# Side-chain replacements in a minibinder against an Escherichia coli DUF6973 domain-containing protein

Target sequence: LQMTNMISYQGLVRTFPNSAYQFGYDMDAIVGGAHNGAADAMRHCYLMCRMTKTFGSTIADVIGKNHEAAGDRQGQPAKERIMDLKNNTVGIACGDFSAKCSDACIEKYNTGQLFGLDGIKADNPIKAKQGSSDASNY

Starting binder: DDRGYTKITVYDDDDDDDDTKIVTIEGPPDEETGETVTIEAVIKGDLVTLFVRTTDADGNVTDEDRIVPLSFFKIFLRFFEDDPAVRELLQ

Folding the sequences together gives this model.
């Protein structure tokens, strides 16, 4: 049996990295920006929020830094890495303090607290909202 | 590769039945704070005990531990799947 503070295996597999991709897809359909834009920023926030709730912020931070180092090794431009690391930091904070990562990361985008190459700002004209997939439940 | 990022070592424990593996994970010191994180993951069957140690620049230590299913720990390991020893664990 699982320990009392663990997420069930099936729940985690459906929602952990796959649900982050689905959350990003949901956000892209609403506000666009799946590559280095709004949806991508929200996906990084969401994934790191979920990682923090599962493993704690220390391990989530290690994962995020190592993932971005791999992208840098594959030729990702430095400003994209910097943006991704900043969004990961926001996501980790969401994981420490929020009940639901989808709500928290949508709020961070809508209040201009996420970073993207397309100039995500507090006064963005198109606001994100919950999508229709299972990612909205976490 | 020598980029100074997270280092992972995987090795078998003293073996009385071939099923215990230890993964040591060490990140580089944080460039702003000097903080270092070390994780020892003890894998026994389908459970992983994670011992997380944070050491700040002054040498103050914070320890925490957490038990996760092996299946959850494998999600974490996929971020390091370039390492052949990690790939073997992911089987």
């Amino acid at each position: 049996l699982q320990m009392t503070n663990m997420i069930s295996y099936q729940g985690l597999v459906r929602t952990f990295p796959n649900s982050a991709y689905q959350f990003g897809y949901d956000m892209d359909a609403i506000v666009g920006g799946a590559h280095n834009g709004a949806a991508d920023a929200m996906r990084h926030c969401y994934l790191m929020c979920r990682m923090t709730k599962t493993f704690g912020s220390t391990i989530a931070d290690v994962i995020g830094k190592n993932h971005e180092a791999a992208g840098d090794r594959q030729g990702q431009p430095a400003k994209e890495r910097i943006m991704d690391l900043k969004n990961n930091t926001v996501g980790i904070a969401c994981g420490d303090f929020s009940a639901k990562c989808s709500d928290a990361c949508i709020e961070k985008y809508n209040t201009g607290q996420l970073f993207g190459l397309d100039g995500i700002k507090a006064d963005n004209p198109i606001k994100a909202k919950q999508g229709s997939s299972d990612a909205s439940n976490y | 590769d020598d980029r100074g990022y997270t280092k992972i070592t995987v090795y078998d424990d003293d073996d009385d039945d071939d099923d215990t593996k230890i993964v040591t994970i060490e990140g580089p010191p944080d460039e702003e704070t000097g903080e270092t994180v070390t994780i020892e993951a003890v894998i026994k069957g389908d459970l992983v005990t994670l011992f997380v140690r944070t050491t700040d620049a002054d040498g103050n230590v914070t320890d925490e531990d957490r038990i996760v299913p092996l299946s959850f720990f494998k999600i974490f390991l996929r971020f390091f799947e370039d390492d052949p020893a990690v790939r073997e664990l992911l089987q």

All structures and binding outcomes here were predicted by computation, and none was measured in an assay.

## Step 1: p.Glu64Phe

The starting binder, the current lead at the outset, could not be placed reliably on the target, so its strand residue Glu64 had no known partner. Basically, p.Glu64Phe pushed predicted binding downward. The variant's placement was equally uncertain, leaving the decline unexplained.

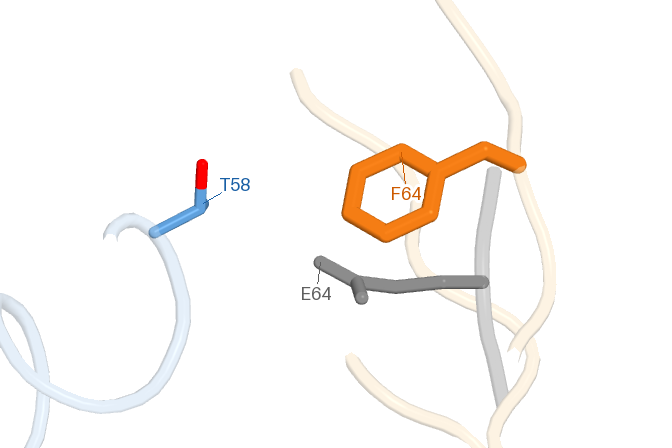
Binder replacement p.Glu64Phe with target Thr58, showing the old side chain in gray, the new in orange and target residues in blue. Here and below, any dashes link polar atoms that lie close in one sampled model; only those that persist from model to model count as bonds in the text.

## Step 2: p.Glu64Asp and p.Phe72Arg

Binder Glu64 was shortened and helical Phe72 took a positive charge; neither had established contacts. With both introduced, the computed affinity fell. No dependable pose emerged to tell their effects apart.

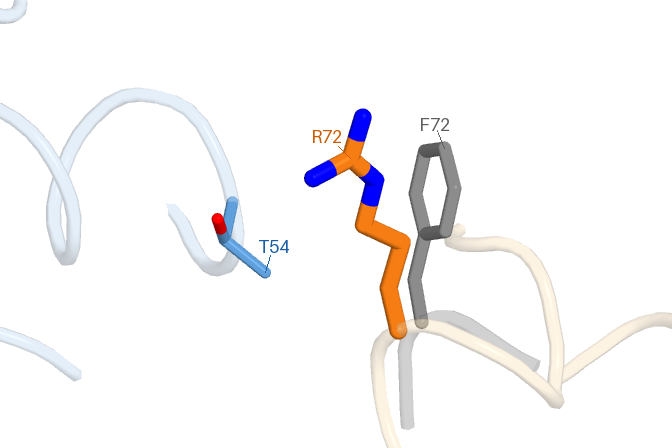
Binder p.Phe72Arg with target Thr54, the old binder overlaid on the new pose.

## Step 3: p.Arg66Met and p.Ile75Ala

These replacements removed a charge from a binder strand and trimmed a helical side chain, both without known partners. Predicted binding, given this pair, dropped. The pose stayed unresolved and offered no reason.

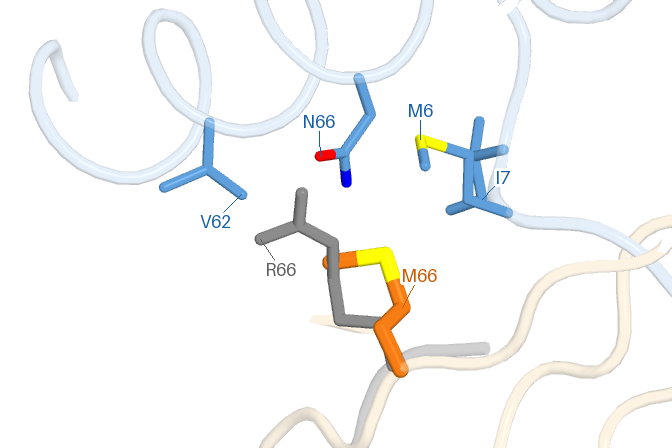
Binder p.Arg66Met with target Met6, Ile7, Val62 and Asn66, the old binder overlaid on the new pose.

## Step 4: p.Ile75Lys

Binder Ile75, its contacts still unknown, became a charged residue. With p.Ile75Lys, modelled binding came out weaker than for the current lead. The position may prefer a hydrophobic side chain, though no trustworthy pose supported that inference.

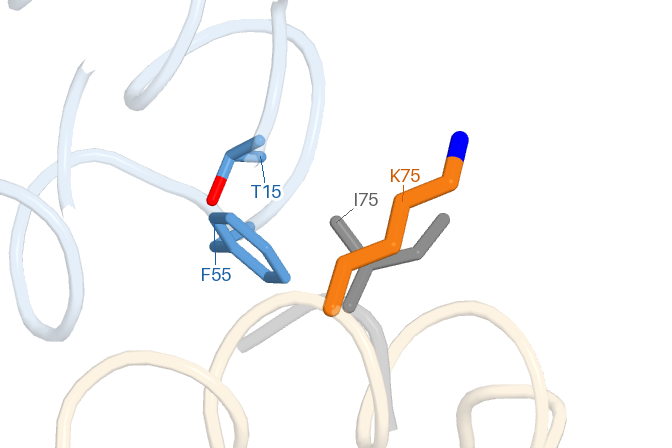
Binder p.Ile75Lys with target Thr15 and Phe55, the old binder overlaid on the new pose.

## Step 5: p.Thr6Tyr and p.Gly27Met

Binder Thr6 and Gly27, in the first two strands and without assigned contacts, both grew larger. Basically, the pair pushed predicted binding upward, and this variant became the current lead.

A credible pose appeared, with binder Met27 resting on target Val62 and Asn66, and binder Tyr6 grazing that same asparagine. Glycine has no side chain to bury, so added packing surface plausibly helped, although neither replacement was tested alone.

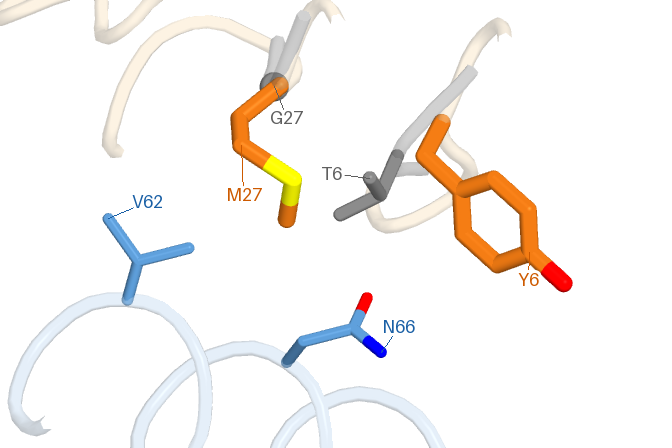
Binder p.Thr6Tyr and p.Gly27Met with target Val62 and Asn66, the old binder overlaid on the new pose.

## Step 6: p.Glu64Ala and p.Phe79Leu

Binder Glu64 hydrogen-bonded to target Thr58, while helical Phe79 lay against target Ile63. With both replacements introduced, the computed affinity held steady, and the current lead was kept.

Ala64 lost the bond, but Leu79 still reached target Ile63. Binder Arg66 gained hydrogen bonds to the backbone of target Lys53 and Thr54, perhaps offsetting losses here and elsewhere.

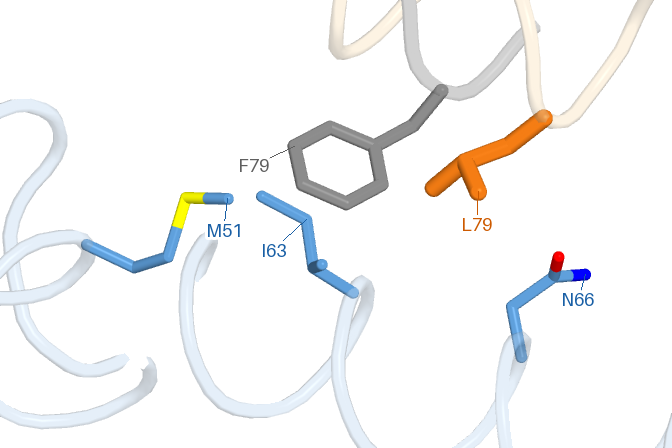
Binder p.Phe79Leu with target Met51, Ile63 and Asn66.

## Step 7: p.Val37Leu and p.Ser71Thr

Binder strand residue Val37 sat against target Thr58 and Val62; helical Ser71 had no lasting partner. Predicted binding, given these two slightly larger side chains, dropped. The pose became unreliable. Leucine may have crowded a snug site, but threonine, which suits helices poorly, could also have contributed.

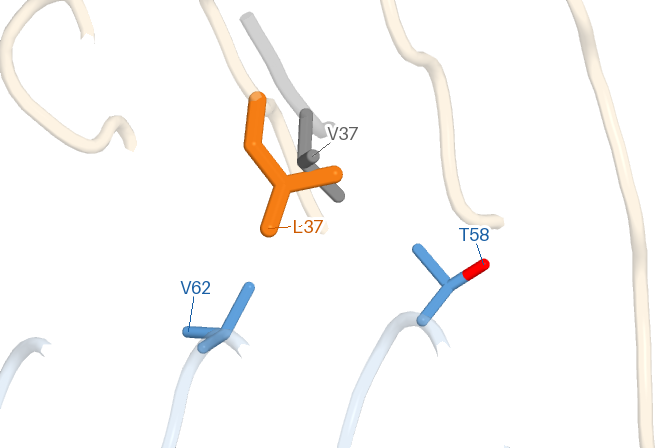
Binder p.Val37Leu with target Thr58 and Val62.

## Step 8: p.Pro69Ser

Binder Pro69, just before the helix, made no consistent target contact. With p.Pro69Ser, modelled binding came out weaker than for the current lead, and the placement turned uncertain. Contacts did not explain this; proline's rigid ring may have held the local backbone in shape.

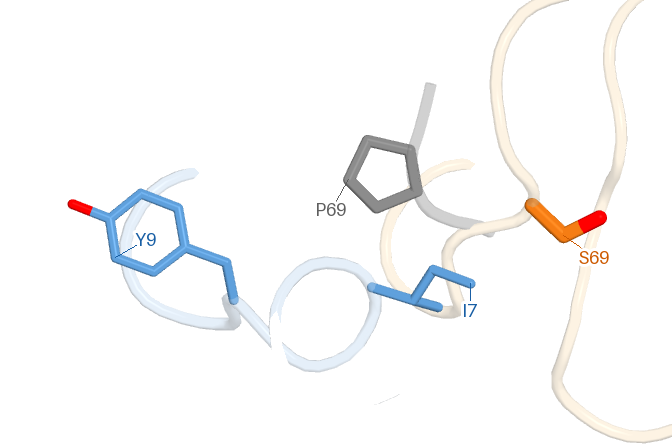
Binder p.Pro69Ser with target Ile7 and Tyr9.

## Step 9: p.Phe72Glu

Binder Phe72 leaned on target Thr54. Basically, p.Phe72Glu pushed predicted binding sharply upward, and the variant took over as the current lead.

Glu72 touched the same threonine. Farther away, binder Asp2 and Tyr5 settled against target Met3, and Tyr5 gained a backbone hydrogen bond with target Asn66. The local contact did not explain the gain, but an acid here may have favored a better overall seating. Arginine had accompanied a decline in step 2, though alongside another replacement.

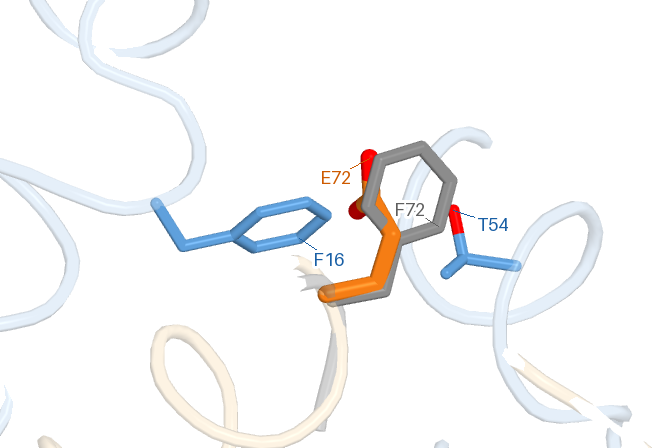
Binder p.Phe72Glu with target Phe16 and Thr54, the old binder overlaid on the new pose.

## Step 10: p.Glu64Phe and p.Phe76Tyr

Binder Glu64 bonded to target Thr58, and helical Phe76 covered target Phe55, Ile59 and Ile63. With the pair introduced, the computed affinity fell steeply. No convincing pose remained. Burying a hydroxyl in that oily patch was probably costly, but Phe64 had already been unfavorable alone in step 1.

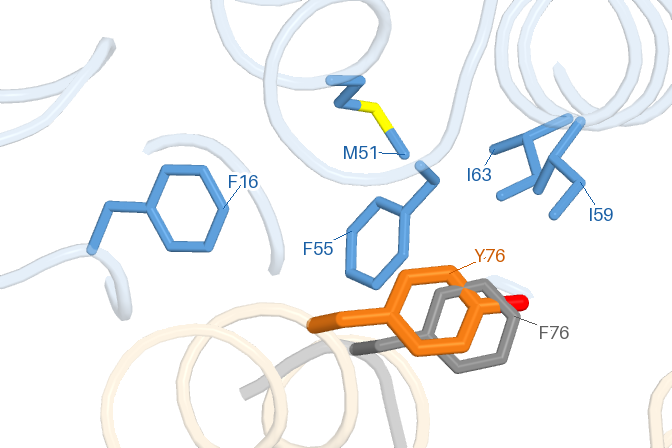
Binder p.Phe76Tyr with target Phe16, Met51, Phe55, Ile59 and Ile63.

## Step 11: p.Ile39Val and p.Ile75Phe

Binder Ile39, in a strand, touched target Ile59, and Ile75 touched target Phe16. Predicted binding, given both replacements, dropped heavily, and the binder lost its defined position. Valine may have left a gap, or phenylalanine may have overfilled its site.

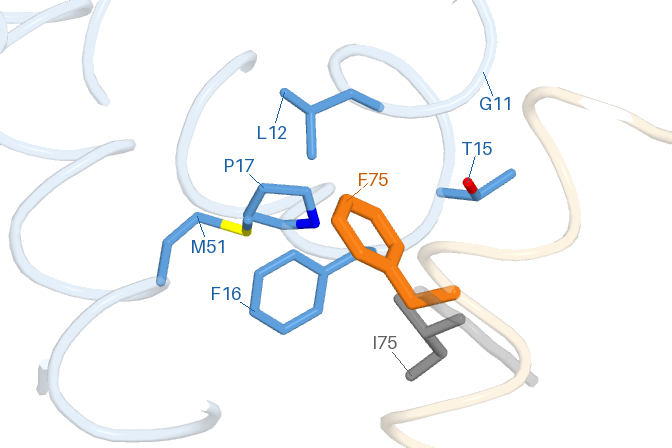
Binder p.Ile75Phe with target Leu12, Thr15, Phe16 and neighbors, the variant overlaid on the earlier pose.

## Step 12: p.Leu50Ala and p.Phe79Asp

Binder strand residue Leu50 brushed target Phe55 and Ile59. Binder Phe79 by now nestled among target Ile7, Tyr9, Leu12, Met51 and Ile63, its backbone bonded to that of target Ser8. With these replacements, modelled binding came out far weaker than for the current lead.

The pose could no longer be trusted. A charge in so hydrophobic a pocket was a likely cause, although shrinking Leu50 may have added to the loss.

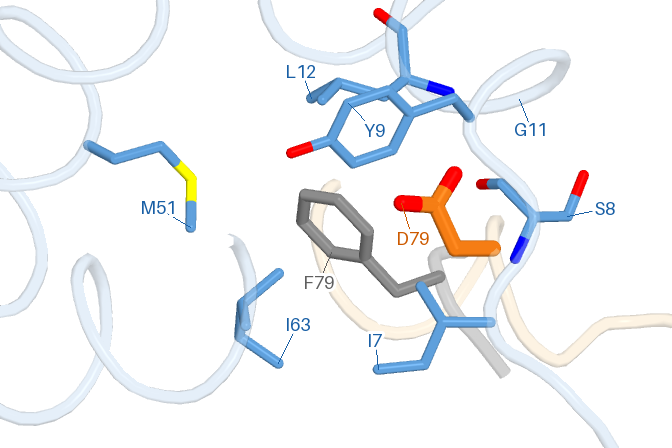
Binder p.Phe79Asp with target Ile7, Tyr9, Leu12, Met51, Ile63 and neighbors, the variant overlaid on the earlier pose.

## Step 13: p.Arg78Phe

Binder Arg78, on the helix, lay along target Thr15. Basically, p.Arg78Phe pushed predicted binding far downward.

Phe78 found no stable partner and the binder shifted, breaking salt bridges from its Asp1 to target Arg73 and its Arg3 to target Asp72. The damage probably came through that displacement more than through the local contact.

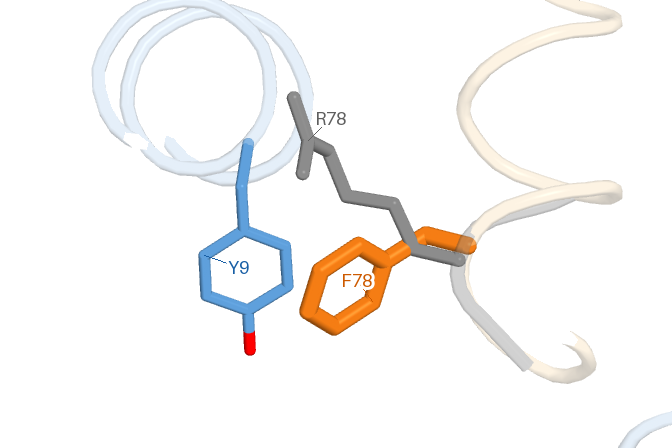
Binder p.Arg78Phe with target Tyr9, the old binder overlaid on the new pose.

## Step 14: p.Ile8Val and p.Phe76Leu

Binder Ile8, in the first strand, only skimmed target Thr4, while Phe76 contacted target Phe55, Ile59 and Ile63. With both introduced, the computed affinity rose, making this the current lead.

Val8 had no regular target contact, whereas Leu76 kept the ring's partners. Binder Glu81 reached target Ser8, and binder Arg78 left target Thr15. A smaller, still nonpolar residue at 76 may have let the helix settle better, but the credit belonged to the pair.

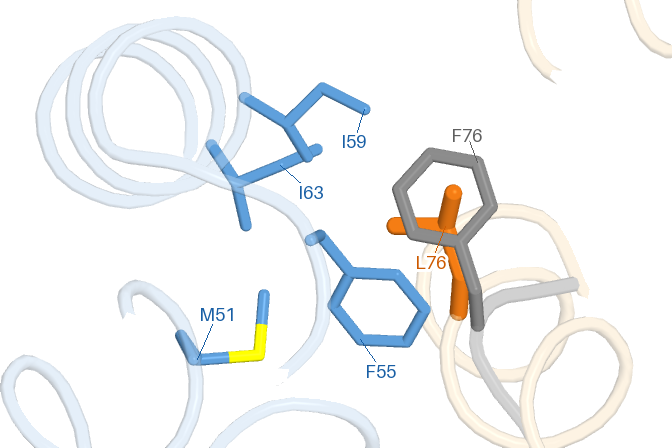
Binder p.Phe76Leu with target Met51, Phe55, Ile59 and Ile63.

## Step 15: p.Asp2Glu

Binder loop residue Asp2 rested on target Met3. Predicted binding, given p.Asp2Glu, stayed level, so the replacement was not kept. Glu2 preserved both charge and contact, suggesting that this loop had room for the extra length.

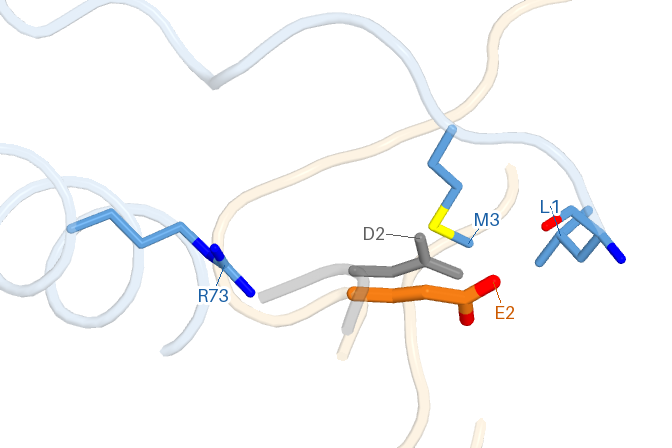
Binder p.Asp2Glu with target Leu1, Met3 and Arg73.

## Step 16: p.Leu50Gly and p.Asp83Glu

Binder Leu50 abutted target Phe55, and loop residue Asp83 hydrogen-bonded to target Asn5. With this pair, modelled binding came out much weaker than for the current lead.

Gly50 lost its contact, and Glu83 merely grazed target Thr4 and Asn5. Binder Val52 and Leu76 also let go of target Thr58 and Ile63, respectively. Glycine may have hollowed out the hydrophobic face, consistent with step 12, though the lost hydrogen bond could also have mattered.

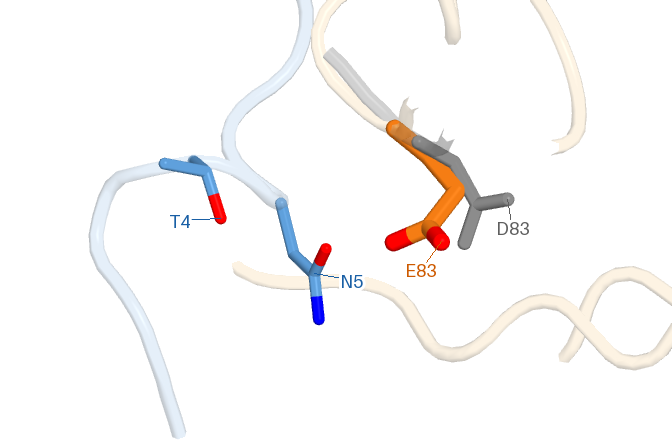
Binder p.Asp83Glu with target Thr4 and Asn5.

## Step 17: p.Lys7Glu and p.Phe80Trp

Binder strand residue Lys7 lay on target Met3, and helical Phe80 met target Ile7 and Ile63. Basically, the two replacements pushed predicted binding downward.

Glu7 moved to target Leu1, Trp80 traded target Ile7 for Met3, and binder Gly4 lost its backbone bond with target Ile7. Either the bulkier ring or the reversed charge may have unsettled the pairing of the two N-terminal segments.

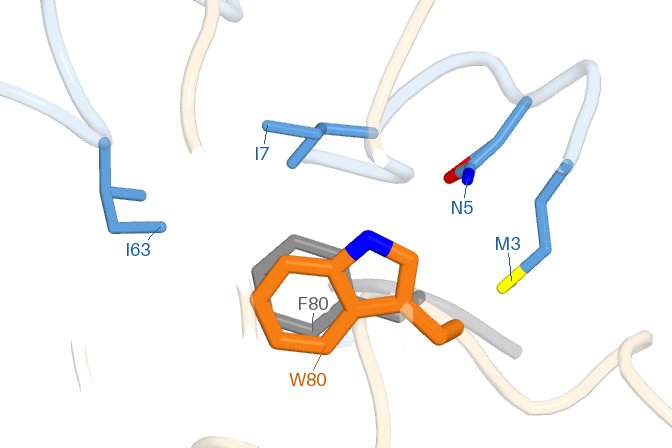
Binder p.Phe80Trp with target Met3, Asn5, Ile7 and Ile63.

## Step 18: p.Glu64Asp

Binder Glu64 still hydrogen-bonded to target Thr58. With p.Glu64Asp introduced, the computed affinity held steady, and the current lead stood. The shorter acid lost that bond while minor contacts changed elsewhere. As in step 6, the bond appeared dispensable.

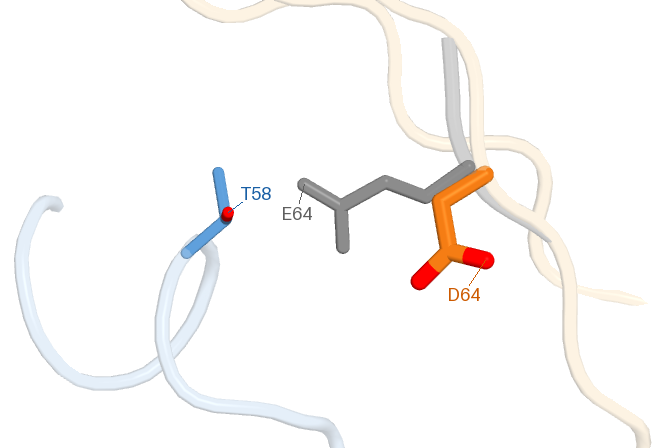
Binder p.Glu64Asp with target Thr58.

## The resulting binder

The best design came from step 14 and carried p.Thr6Tyr, p.Ile8Val, p.Gly27Met, p.Phe72Glu and p.Phe76Leu. It had a well-defined modelled interface and was predicted to bind far better than the starting binder.

Final sequence: DDRGYYKVTVYDDDDDDDDTKIVTIEMPPDEETGETVTIEAVIKGDLVTLFVRTTDADGNVTDEDRIVPLSEFKILLRFFEDDPAVRELLQ

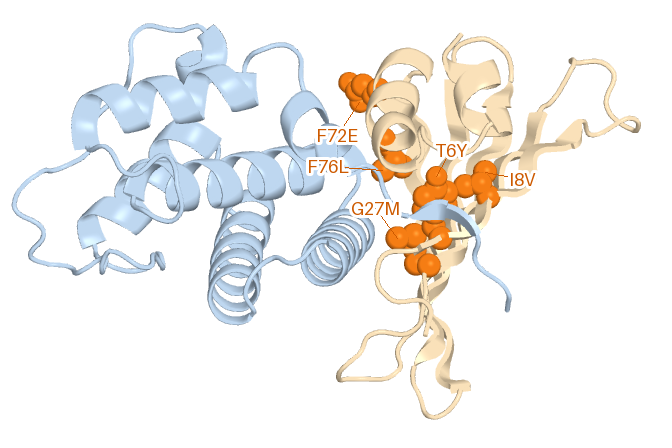
The whole final complex, with the target pale blue, the binder pale orange and side chains differing from the start as orange spheres.

## What the predictions favored for this target

The predictions favored nonpolar coverage of the target's helices. Binder Phe79 filled the pocket around target Ile7, Leu12, Met51 and Ile63, with binder Phe80 alongside and Ile75 on target Thr15 and Phe16. Aliphatic binder residues Val37, Ile39, Leu50, Val52 and Leu76 covered target Phe55, Thr58, Ile59, Val62 and Ile63, flanked by binder Met27.

Polar contacts framed this core. Binder Gly4 and Tyr6 paired backbones with the target's N-terminal segment, binder Asp83 bonded to target Asn5, and binder Asp1, Arg3 and Asp30 formed salt bridges with target Arg73, Asp72 and Lys65, respectively. At binder position 72, glutamate was clearly preferred to phenylalanine, while positions 2 and 64 accepted either acid.

Single replacements argued against phenylalanine at binder positions 64 and 78, lysine at 75 and serine at 69. Paired replacements warned, less conclusively, against polar groups at 76 or 79, shrinking 39 or 50, and extra bulk at 37, 75 or 80.